The target was a PadR family transcriptional regulator from an unclassified Phenylobacterium.

Target sequence: MPEAIEIQLKKGALELCVLALLSHQDSYAYEIASRLADAIGMGEGTIYPLMRRLQGDGLVETYLVESPSGPPRKYYRLSESGRKTFEGQKDAWTSFSGAVDQIVFGGAE

Starting minibinder sequence: LKEIDRAFERMLGKPIEEMTADDLEDFVNDYLNIKFKGASFKEMLEIFRKLKRRLAKVARKRGINYREPFREFERYLKRQQ

Backbone model:
């Protein structure tokens, strides 16, 4: 099941990437999708279910941005819980990925 | 040609006939913001009417309430008169 494993790995990394983008700047869903498509080749249609899940988990919040020069737009931001989760996920990823790389490539030092 | 249907499939990753209520909300918000950029008031009204007409047709077939996602845009357009 190599394709199923690859999908699982991408799915975990995708969430971390979204939280990371929001840790730097609040954003709207299509902007996040565009940046991830450019950076890691993820399809645009994958972002919307993820954002709904993150909101349901309390990790992100939404608000409307109104402007005299344009229509309102829904933005996402990290909640307090989301910021804590991101920092934990970042640390866990660093440790896990380092350990995996050591196992996978460590014989070649 | 149905540009709205193609945009939906590109942005949401599924045919418009498979639209859910969540998909409708997401699509309306992002699509209108993209299409309204640089548009005149007349153009925004045309874009809005075409989108609402198409999505209402799909939503009725699927039993989805389509009016709520358009509310903030209706308020915005009224302010532009």
């Amino acid at each position: 099941m190599p394709e199923a494993i690859e999908i699982q790995l991408k799915k975990g990394a995708l969430e971390l990437c979204v939280l990371a983008l929001l840790s730097h700047q609040d954003s709207y869903a299509y902007e996040i999708a565009s940046r991830l498509a450019d950076a890691i080749g993820m399809g645009e249609g994958t972002i919307y279910p993820l954002m709904r899940r993150l909101q349901g988990d309390g990790l992100v919040e939404t608000y409307l941005v109104e402007s005299p020069s344009g229509p309102p737009r829904k933005y996402y931001r990290l909640s307090e819980s989301g910021r804590k989760t991101f920092e934990g996920q970042k640390d866990a990823w660093t440790s896990f990925s380092g350990a995996v790389d050591q196992i996978v490539f460590g014989g070649a030092e | 040609l149905k540009e709205i249907d193609r945009a939906f499939e590109r942005m949401l990753g599924k045919p418009i006939e498979e639209m859910t209520a969540d998909d409708l909300e997401d699509f309306v918000n992002d699509y209108l913001n993209i299409k309204f950029k640089g548009a005149s008031f007349k153009e925004m009204l045309e874009i809005f009417r075409k989108l609402k007409r198409r999505l209402a047709k799909v939503a009725r077939k699927r039993g989805i309430n389509y009016r709520e996602p358009f509310r903030e845009f209706e308020r915005y357009l009224k302010r532009q008169q």

All structures were computed, and every effect on binding is a prediction that has not been checked by experiment.

The first step, R10W in the binder's helix 1, left predicted affinity about the same. Arginine had hydrogen-bonded to target Tyr30, whereas tryptophan lay against target Tyr30 and Glu44. Exchanging a polar contact for ring packing was apparently an even trade, and the starting design remained the running best.

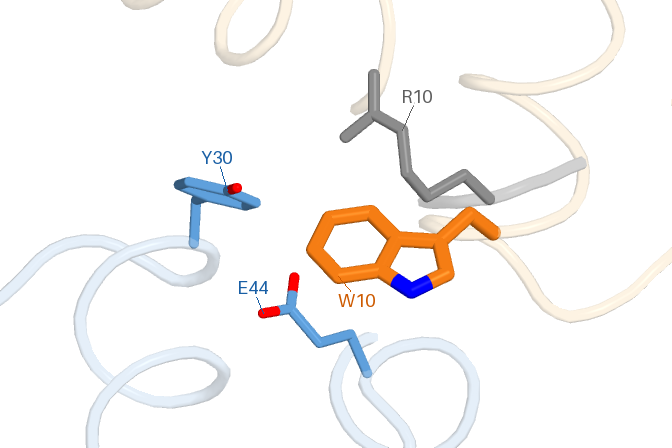
R10W is shown beside target Tyr30 and Glu44, with the old side chain gray, the new one orange and target residues blue. In every panel, a dashed line is a polar contact in that particular model; the text goes by what most predictions agree on, which may be fewer bonds.

Next came D26L, D30S and F36Y in helix 2, which together lowered predicted affinity. Binder Asp26 had paired with target Arg52, binder Asp30 had engaged target Tyr30, Tyr48 and Arg73, and binder Phe36 had touched target Pro71. The variant could not be placed reliably. Losing two carboxylates was a plausible cause, though no mutation was isolated.

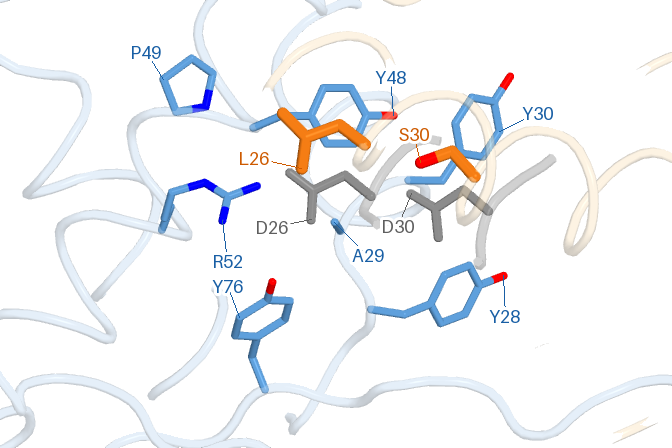
D30S and D26L are shown among target residues including Tyr30, Tyr48 and Arg52.

D22E, also in helix 2, was predicted to be harmless but brought no gain and was not kept. The longer acid still rested on target Arg52 without forming the original salt bridge. Binder Asp26 gained a bridge to target Lys74, perhaps compensating.

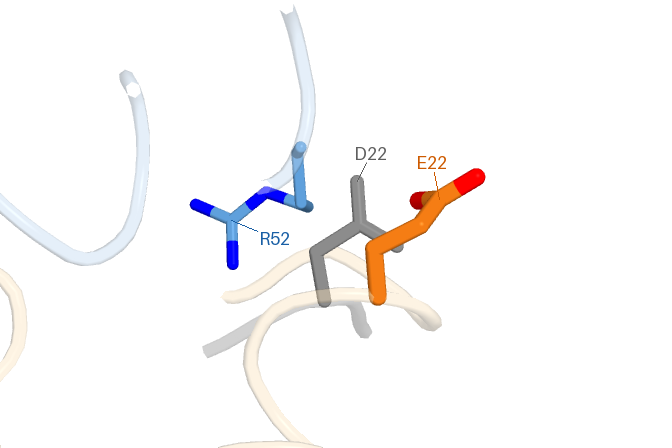
D22E is shown beside target Arg52.

With E25Q in the same helix, predicted affinity held steady, as did the running best. Neutral glutamine gave up a salt bridge to target Lys74, and binder Asp26 again picked one up, suggesting that neighboring acids could cover for each other.

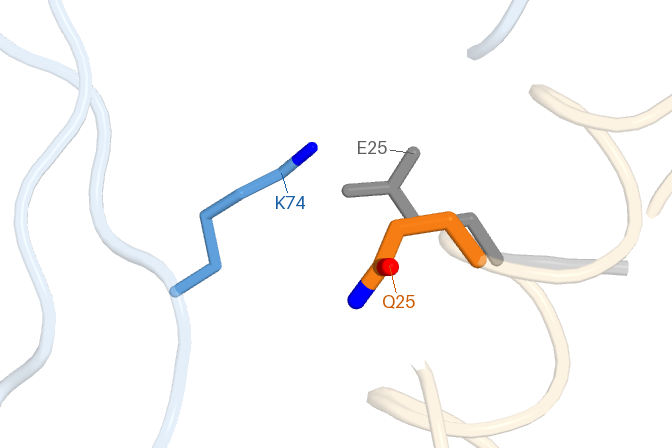
E25Q is shown beside target Lys74.

E72K in helix 4 raised predicted affinity and was carried forward. Glutamate had leaned on target Leu64 while holding its negative charge near target Glu66. Lysine kept the leucine contact and also reached target Pro72, so both relief of repulsion and added packing may have helped.

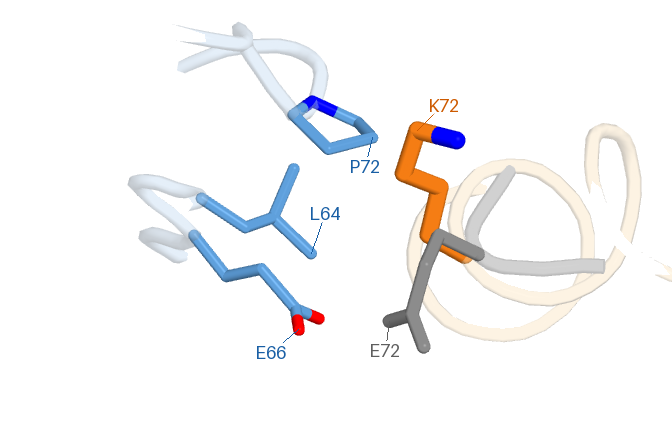
E72K is shown with target Leu64, Glu66 and Pro72.

L12I in helix 1 scored above the running best and was also kept. Both side chains nestled against target Tyr48. Isoleucine branches closer to the backbone and may have fitted differently, but the contacts did not explain the gain.

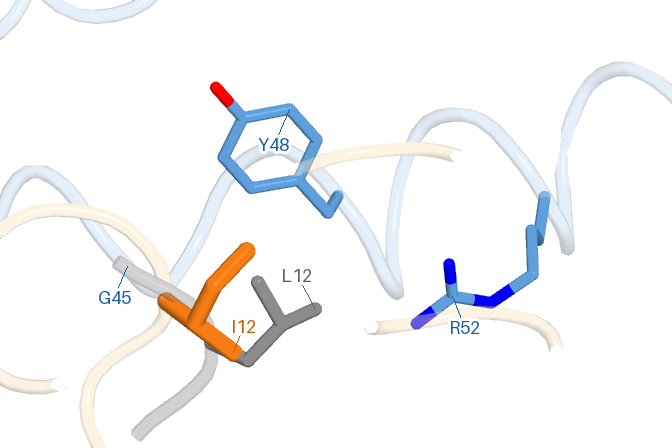
L12I is shown near target Gly45, Tyr48 and Arg52.

Combining M11F, D26P and K72R made predicted affinity fall sharply, with no dependable model of the complex. The original residues had met target Tyr30, Tyr48, Arg52, Leu64 and Pro72. Proline was a likely suspect, since it removed an acid and cannot donate the backbone hydrogen bond a helix needs, but blame could not be divided.

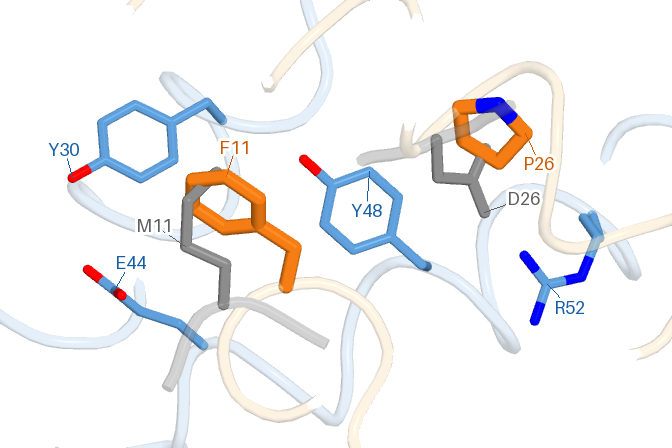
M11F and D26P are shown with target Tyr30, Glu44, Tyr48 and Arg52.

K72L alone was inferior by the score. Leucine covered target Leu64 and Pro72 as lysine had, and binder Asn29 regained a hydrogen bond to the backbone of target Lys74. The contacts offered no clear explanation, though in this design a positive charge near target Glu66 may have been useful.

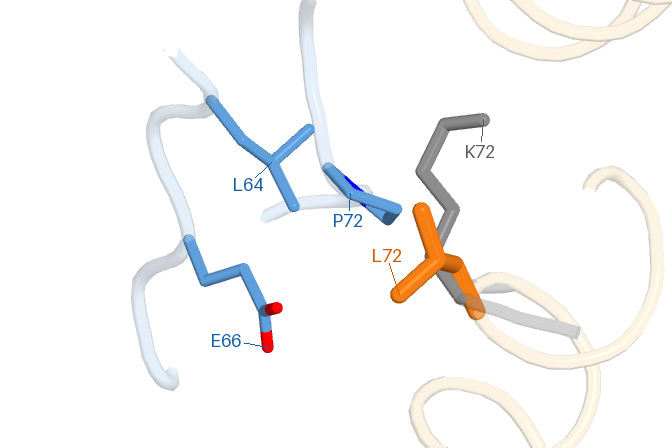
K72L is shown with target Leu64, Glu66 and Pro72.

N29A in helix 2 scored far below the running best. Asparagine had only grazed target Lys74, and alanine made no lasting contact. Elsewhere, binder Asp22 and Glu25 lost salt bridges to target Arg52 and Lys74, and binder Asn33 lost a hydrogen bond to target Arg73. Although binder Asp26 gained a bridge to that lysine, the polar network seemed unsettled.

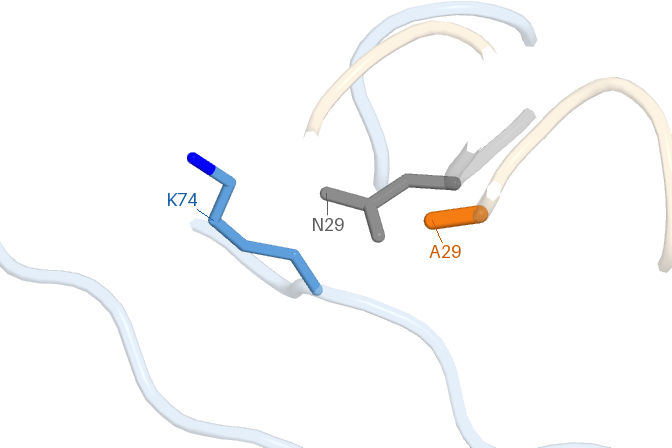
N29A is shown beside target Lys74.

P69L in helix 4 was predicted to be very harmful. The proline had no persistent contact with the target, yet without it the binder's placement became uncertain. Its rigid ring may have helped set the shape of the helix, an effect that interface contacts would not reveal.

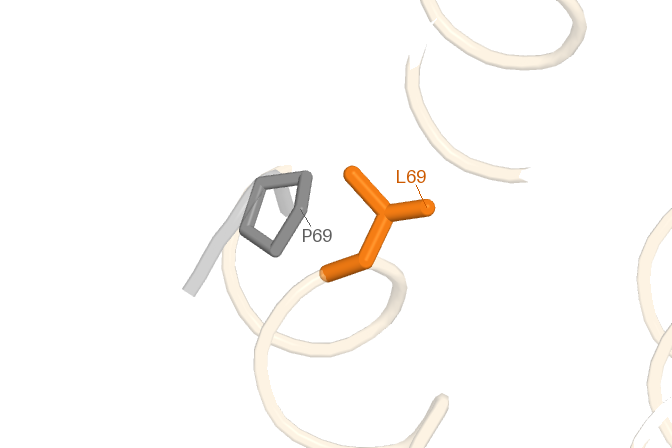
P69L is shown with no target residue close enough to be drawn.

After D22P, predicted affinity was lower. Proline still touched target Arg52 but could not form the salt bridge, and binder Glu25 lost its bridge to target Lys74. Since D22E had shed the first bridge harmlessly, the missing charge, the backbone constraint or the second loss probably mattered more.

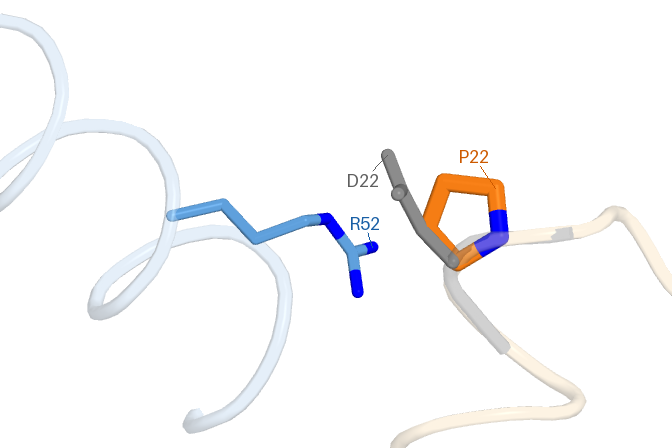
D22P is shown beside target Arg52.

Predicted affinity fell steeply with D30P, and no convincing binding arrangement emerged. Aspartate had fitted against target Tyr30 and Tyr48, hydrogen-bonding to the backbone of the first and the side chain of the second. Proline could supply neither bond and probably distorted helix 2 as well.

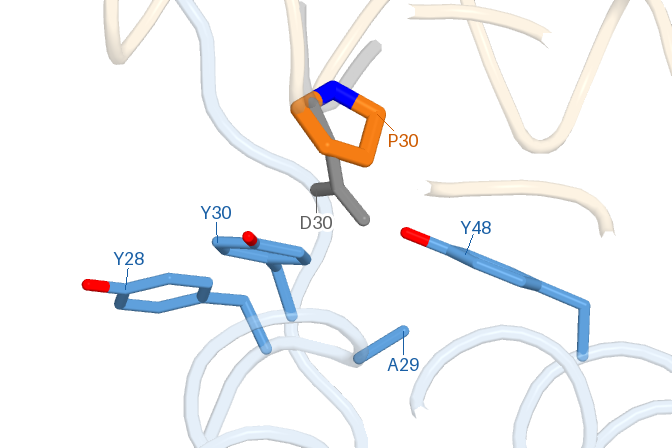
D30P, laid onto the earlier design's pose, is shown near target Tyr28, Ala29, Tyr30 and Tyr48.

The step combining D30H, F73N and Q80A was far inferior by the score and gave no trustworthy pose. Besides replacing the same aspartate, it removed binder Phe73, whose ring had covered target Pro71 and Pro72, and binder Gln80, which had hydrogen-bonded to the backbone of target Pro68. Any of these losses could have contributed.

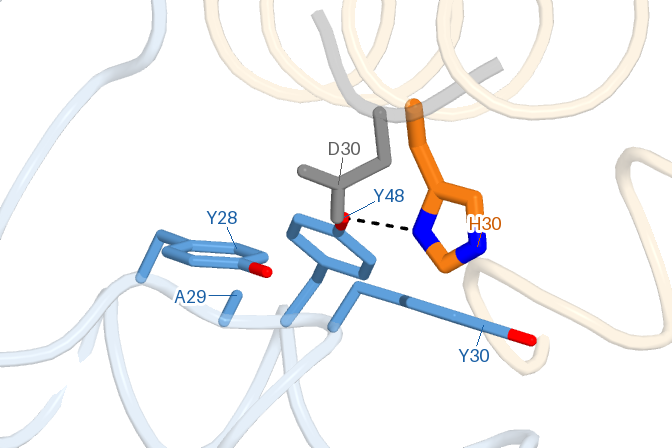
D30H is shown near target Tyr28, Ala29, Tyr30 and Tyr48.

N29A, L51I and K72L together gave much higher predicted affinity, and all three entered the running best. Binder Ala29 now sat against target Arg73, and binder Leu72 touched target Glu66 as well as Leu64 and Pro72. Binder Met11 moved from target Tyr30 to Tyr48. Binder Asp22 exchanged its salt bridge with target Arg52 for hydrogen bonds to target Gln55 and Lys74, while binder Asn33 lost its hydrogen bond to target Arg73.

Two of these mutations had been predicted to be harmful alone, and binder position 51, in helix 3, had no stable target contact before or after. L51I may have adjusted the fold, or the other two may have complemented each other. The credit belonged to the combination.

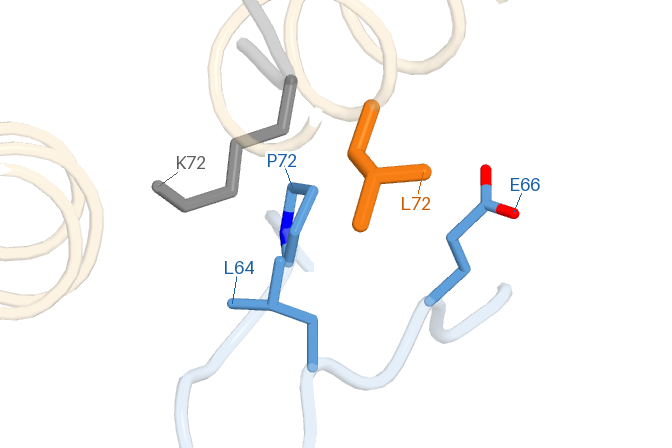
K72L is shown with target Leu64, Glu66 and Pro72.

D22E, D23S and I34Y, all in helix 2, scored far below this new running best. Binder Asp22 had engaged target Arg52, Gln55 and Lys74, binder Asp23 had paired with target Arg52, and binder Ile34 had rested on target Tyr30. No replacement held a contact, and binder Glu25 and Asp26 lost some of theirs. D22E had been tolerated earlier, but in a different network.

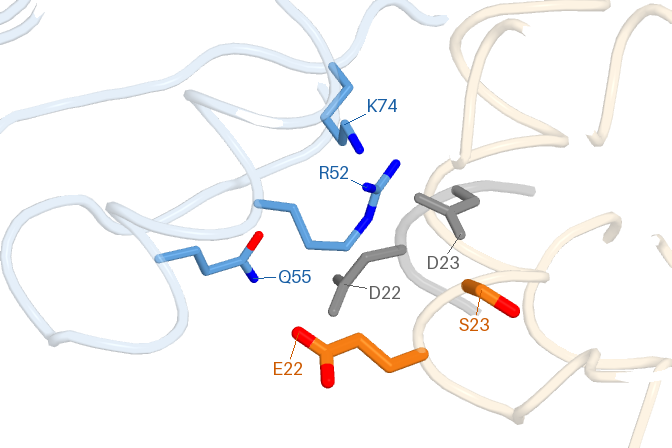
D22E and D23S are shown with target Arg52, Gln55 and Lys74.

A29L, L32G and Y76F were jointly predicted to be very harmful. Binder position 29 switched from target Arg73 to Pro71, which the new glycine just brushed, and the binder's ring at 76 traded target Pro72 for Ser69. Binder Asn33 gained contacts along that loop, but binder Asp22 lost its bonds to target Gln55 and Lys74. The binder seemed to have shifted toward the loop, and glycine may also have loosened helix 2.

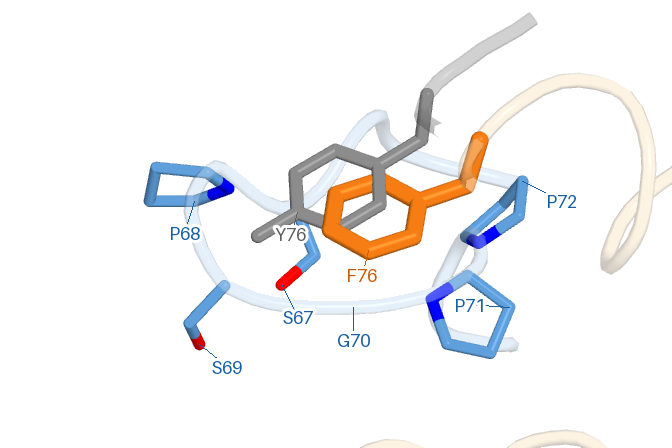
Y76F is shown along the target loop from Ser67 to Pro72.

With D22N, E68D and L72R, predicted affinity was much lower. Asparagine retained only a faint touch on target Lys74 from the aspartate's network, and the shorter acid at binder position 68 no longer reached target Leu64. Arginine kept leucine's packing partners, which pointed toward the other mutations without clearing it.

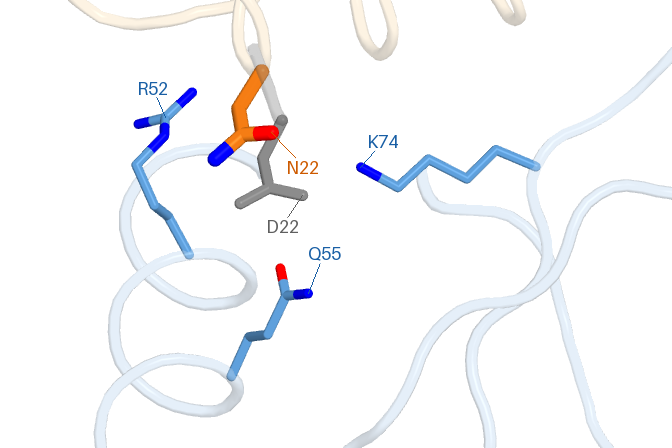
D22N is shown with target Arg52, Gln55 and Lys74.

L72Q by itself was far inferior by the score. Glutamine stayed on target Leu64 and Pro72 but left Glu66. Farther away, binder Asp22 lost its bonds to target Gln55 and Lys74, and new salt bridges to target Glu44 and Arg52 evidently did not compensate. Leucine may have helped seat the whole binder in this design.

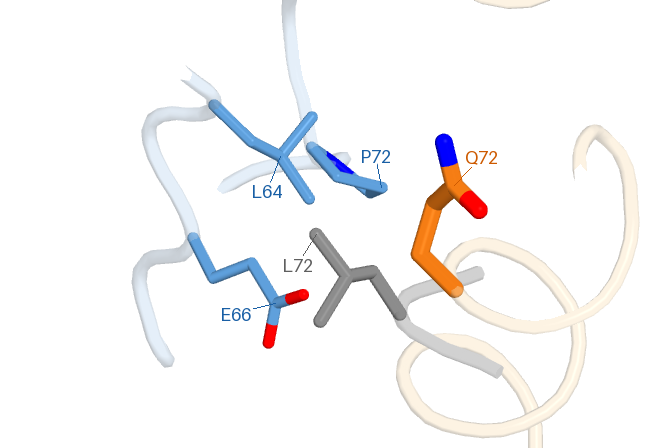
L72Q is shown with target Leu64, Glu66 and Pro72.

T20V, D23N and L72I together scored far below the running best and left the complex poorly defined. Binder Thr20, in a loop, had skimmed target Arg52, binder Asp23 had formed a salt bridge with it, and binder Leu72 had lain against target Leu64, Glu66 and Pro72. Lost charge and altered branching were both possible causes.

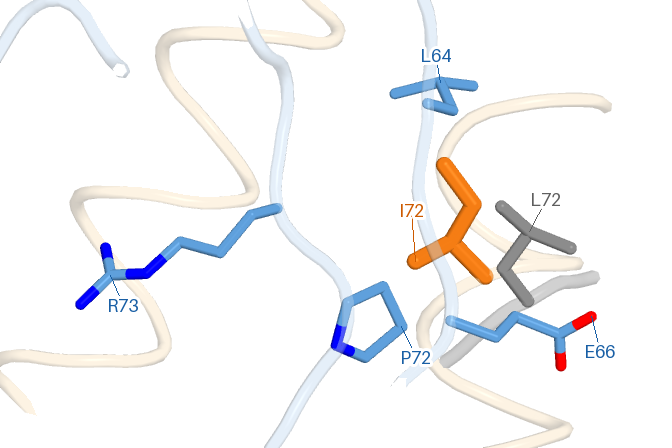
L72I, laid onto the earlier design's pose, is shown with target Leu64, Glu66, Pro72 and Arg73.

The overall best design came from the fourteenth step. It differed from the start by L12I, N29A, L51I and E72L, and had much higher predicted affinity and a confidently modeled interface.

Final sequence: LKEIDRAFERMIGKPIEEMTADDLEDFVADYLNIKFKGASFKEMLEIFRKIKRRLAKVARKRGINYREPFRLFERYLKRQQ

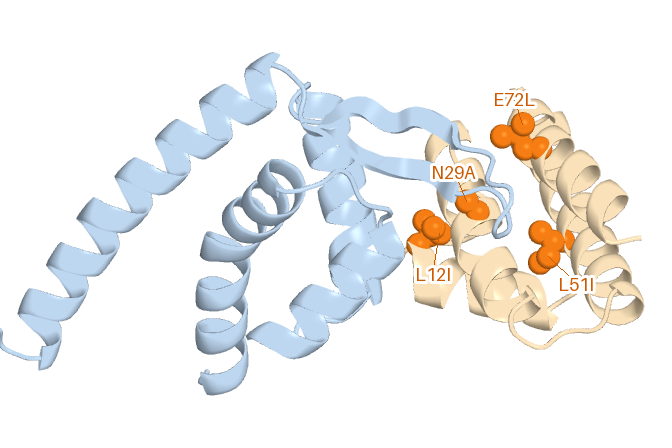
The final complex is shown with the target pale blue, the binder pale orange and side chains that differ from the start as orange spheres.

Against this target, the predictions favored an acidic helix 2 facing target Arg52, Arg73 and Lys74. Binder Asp22, Asp23, Glu25 and Asp26 supplied salt bridges, though Glu25 was dispensable in the starting design. Binder Asp30 combined a bridge to target Arg73 with hydrogen bonds at target Tyr30 and Tyr48. Those tyrosines were also covered by nonpolar binder side chains: Met11, Ile34 and Ile12, which was preferred to leucine.

The target's loop from Gly70 to Pro72 was met by aromatic binder residues Phe36, Phe73 and Tyr76, with a hydrogen bond to its backbone from binder Asn33. Near target Leu64 and Glu66, binder Arg75 supplied a complementary charge. At binder position 72, the predictions favored lysine over glutamate, and leucine over lysine only alongside binder Ala29 and Ile51.

The predictions disfavored prolines in helix 2, loss of binder Pro69, glutamine in place of binder Leu72, and every variant that removed the charge at binder position 22, 23, 26 or 30, although many of those carried other mutations too.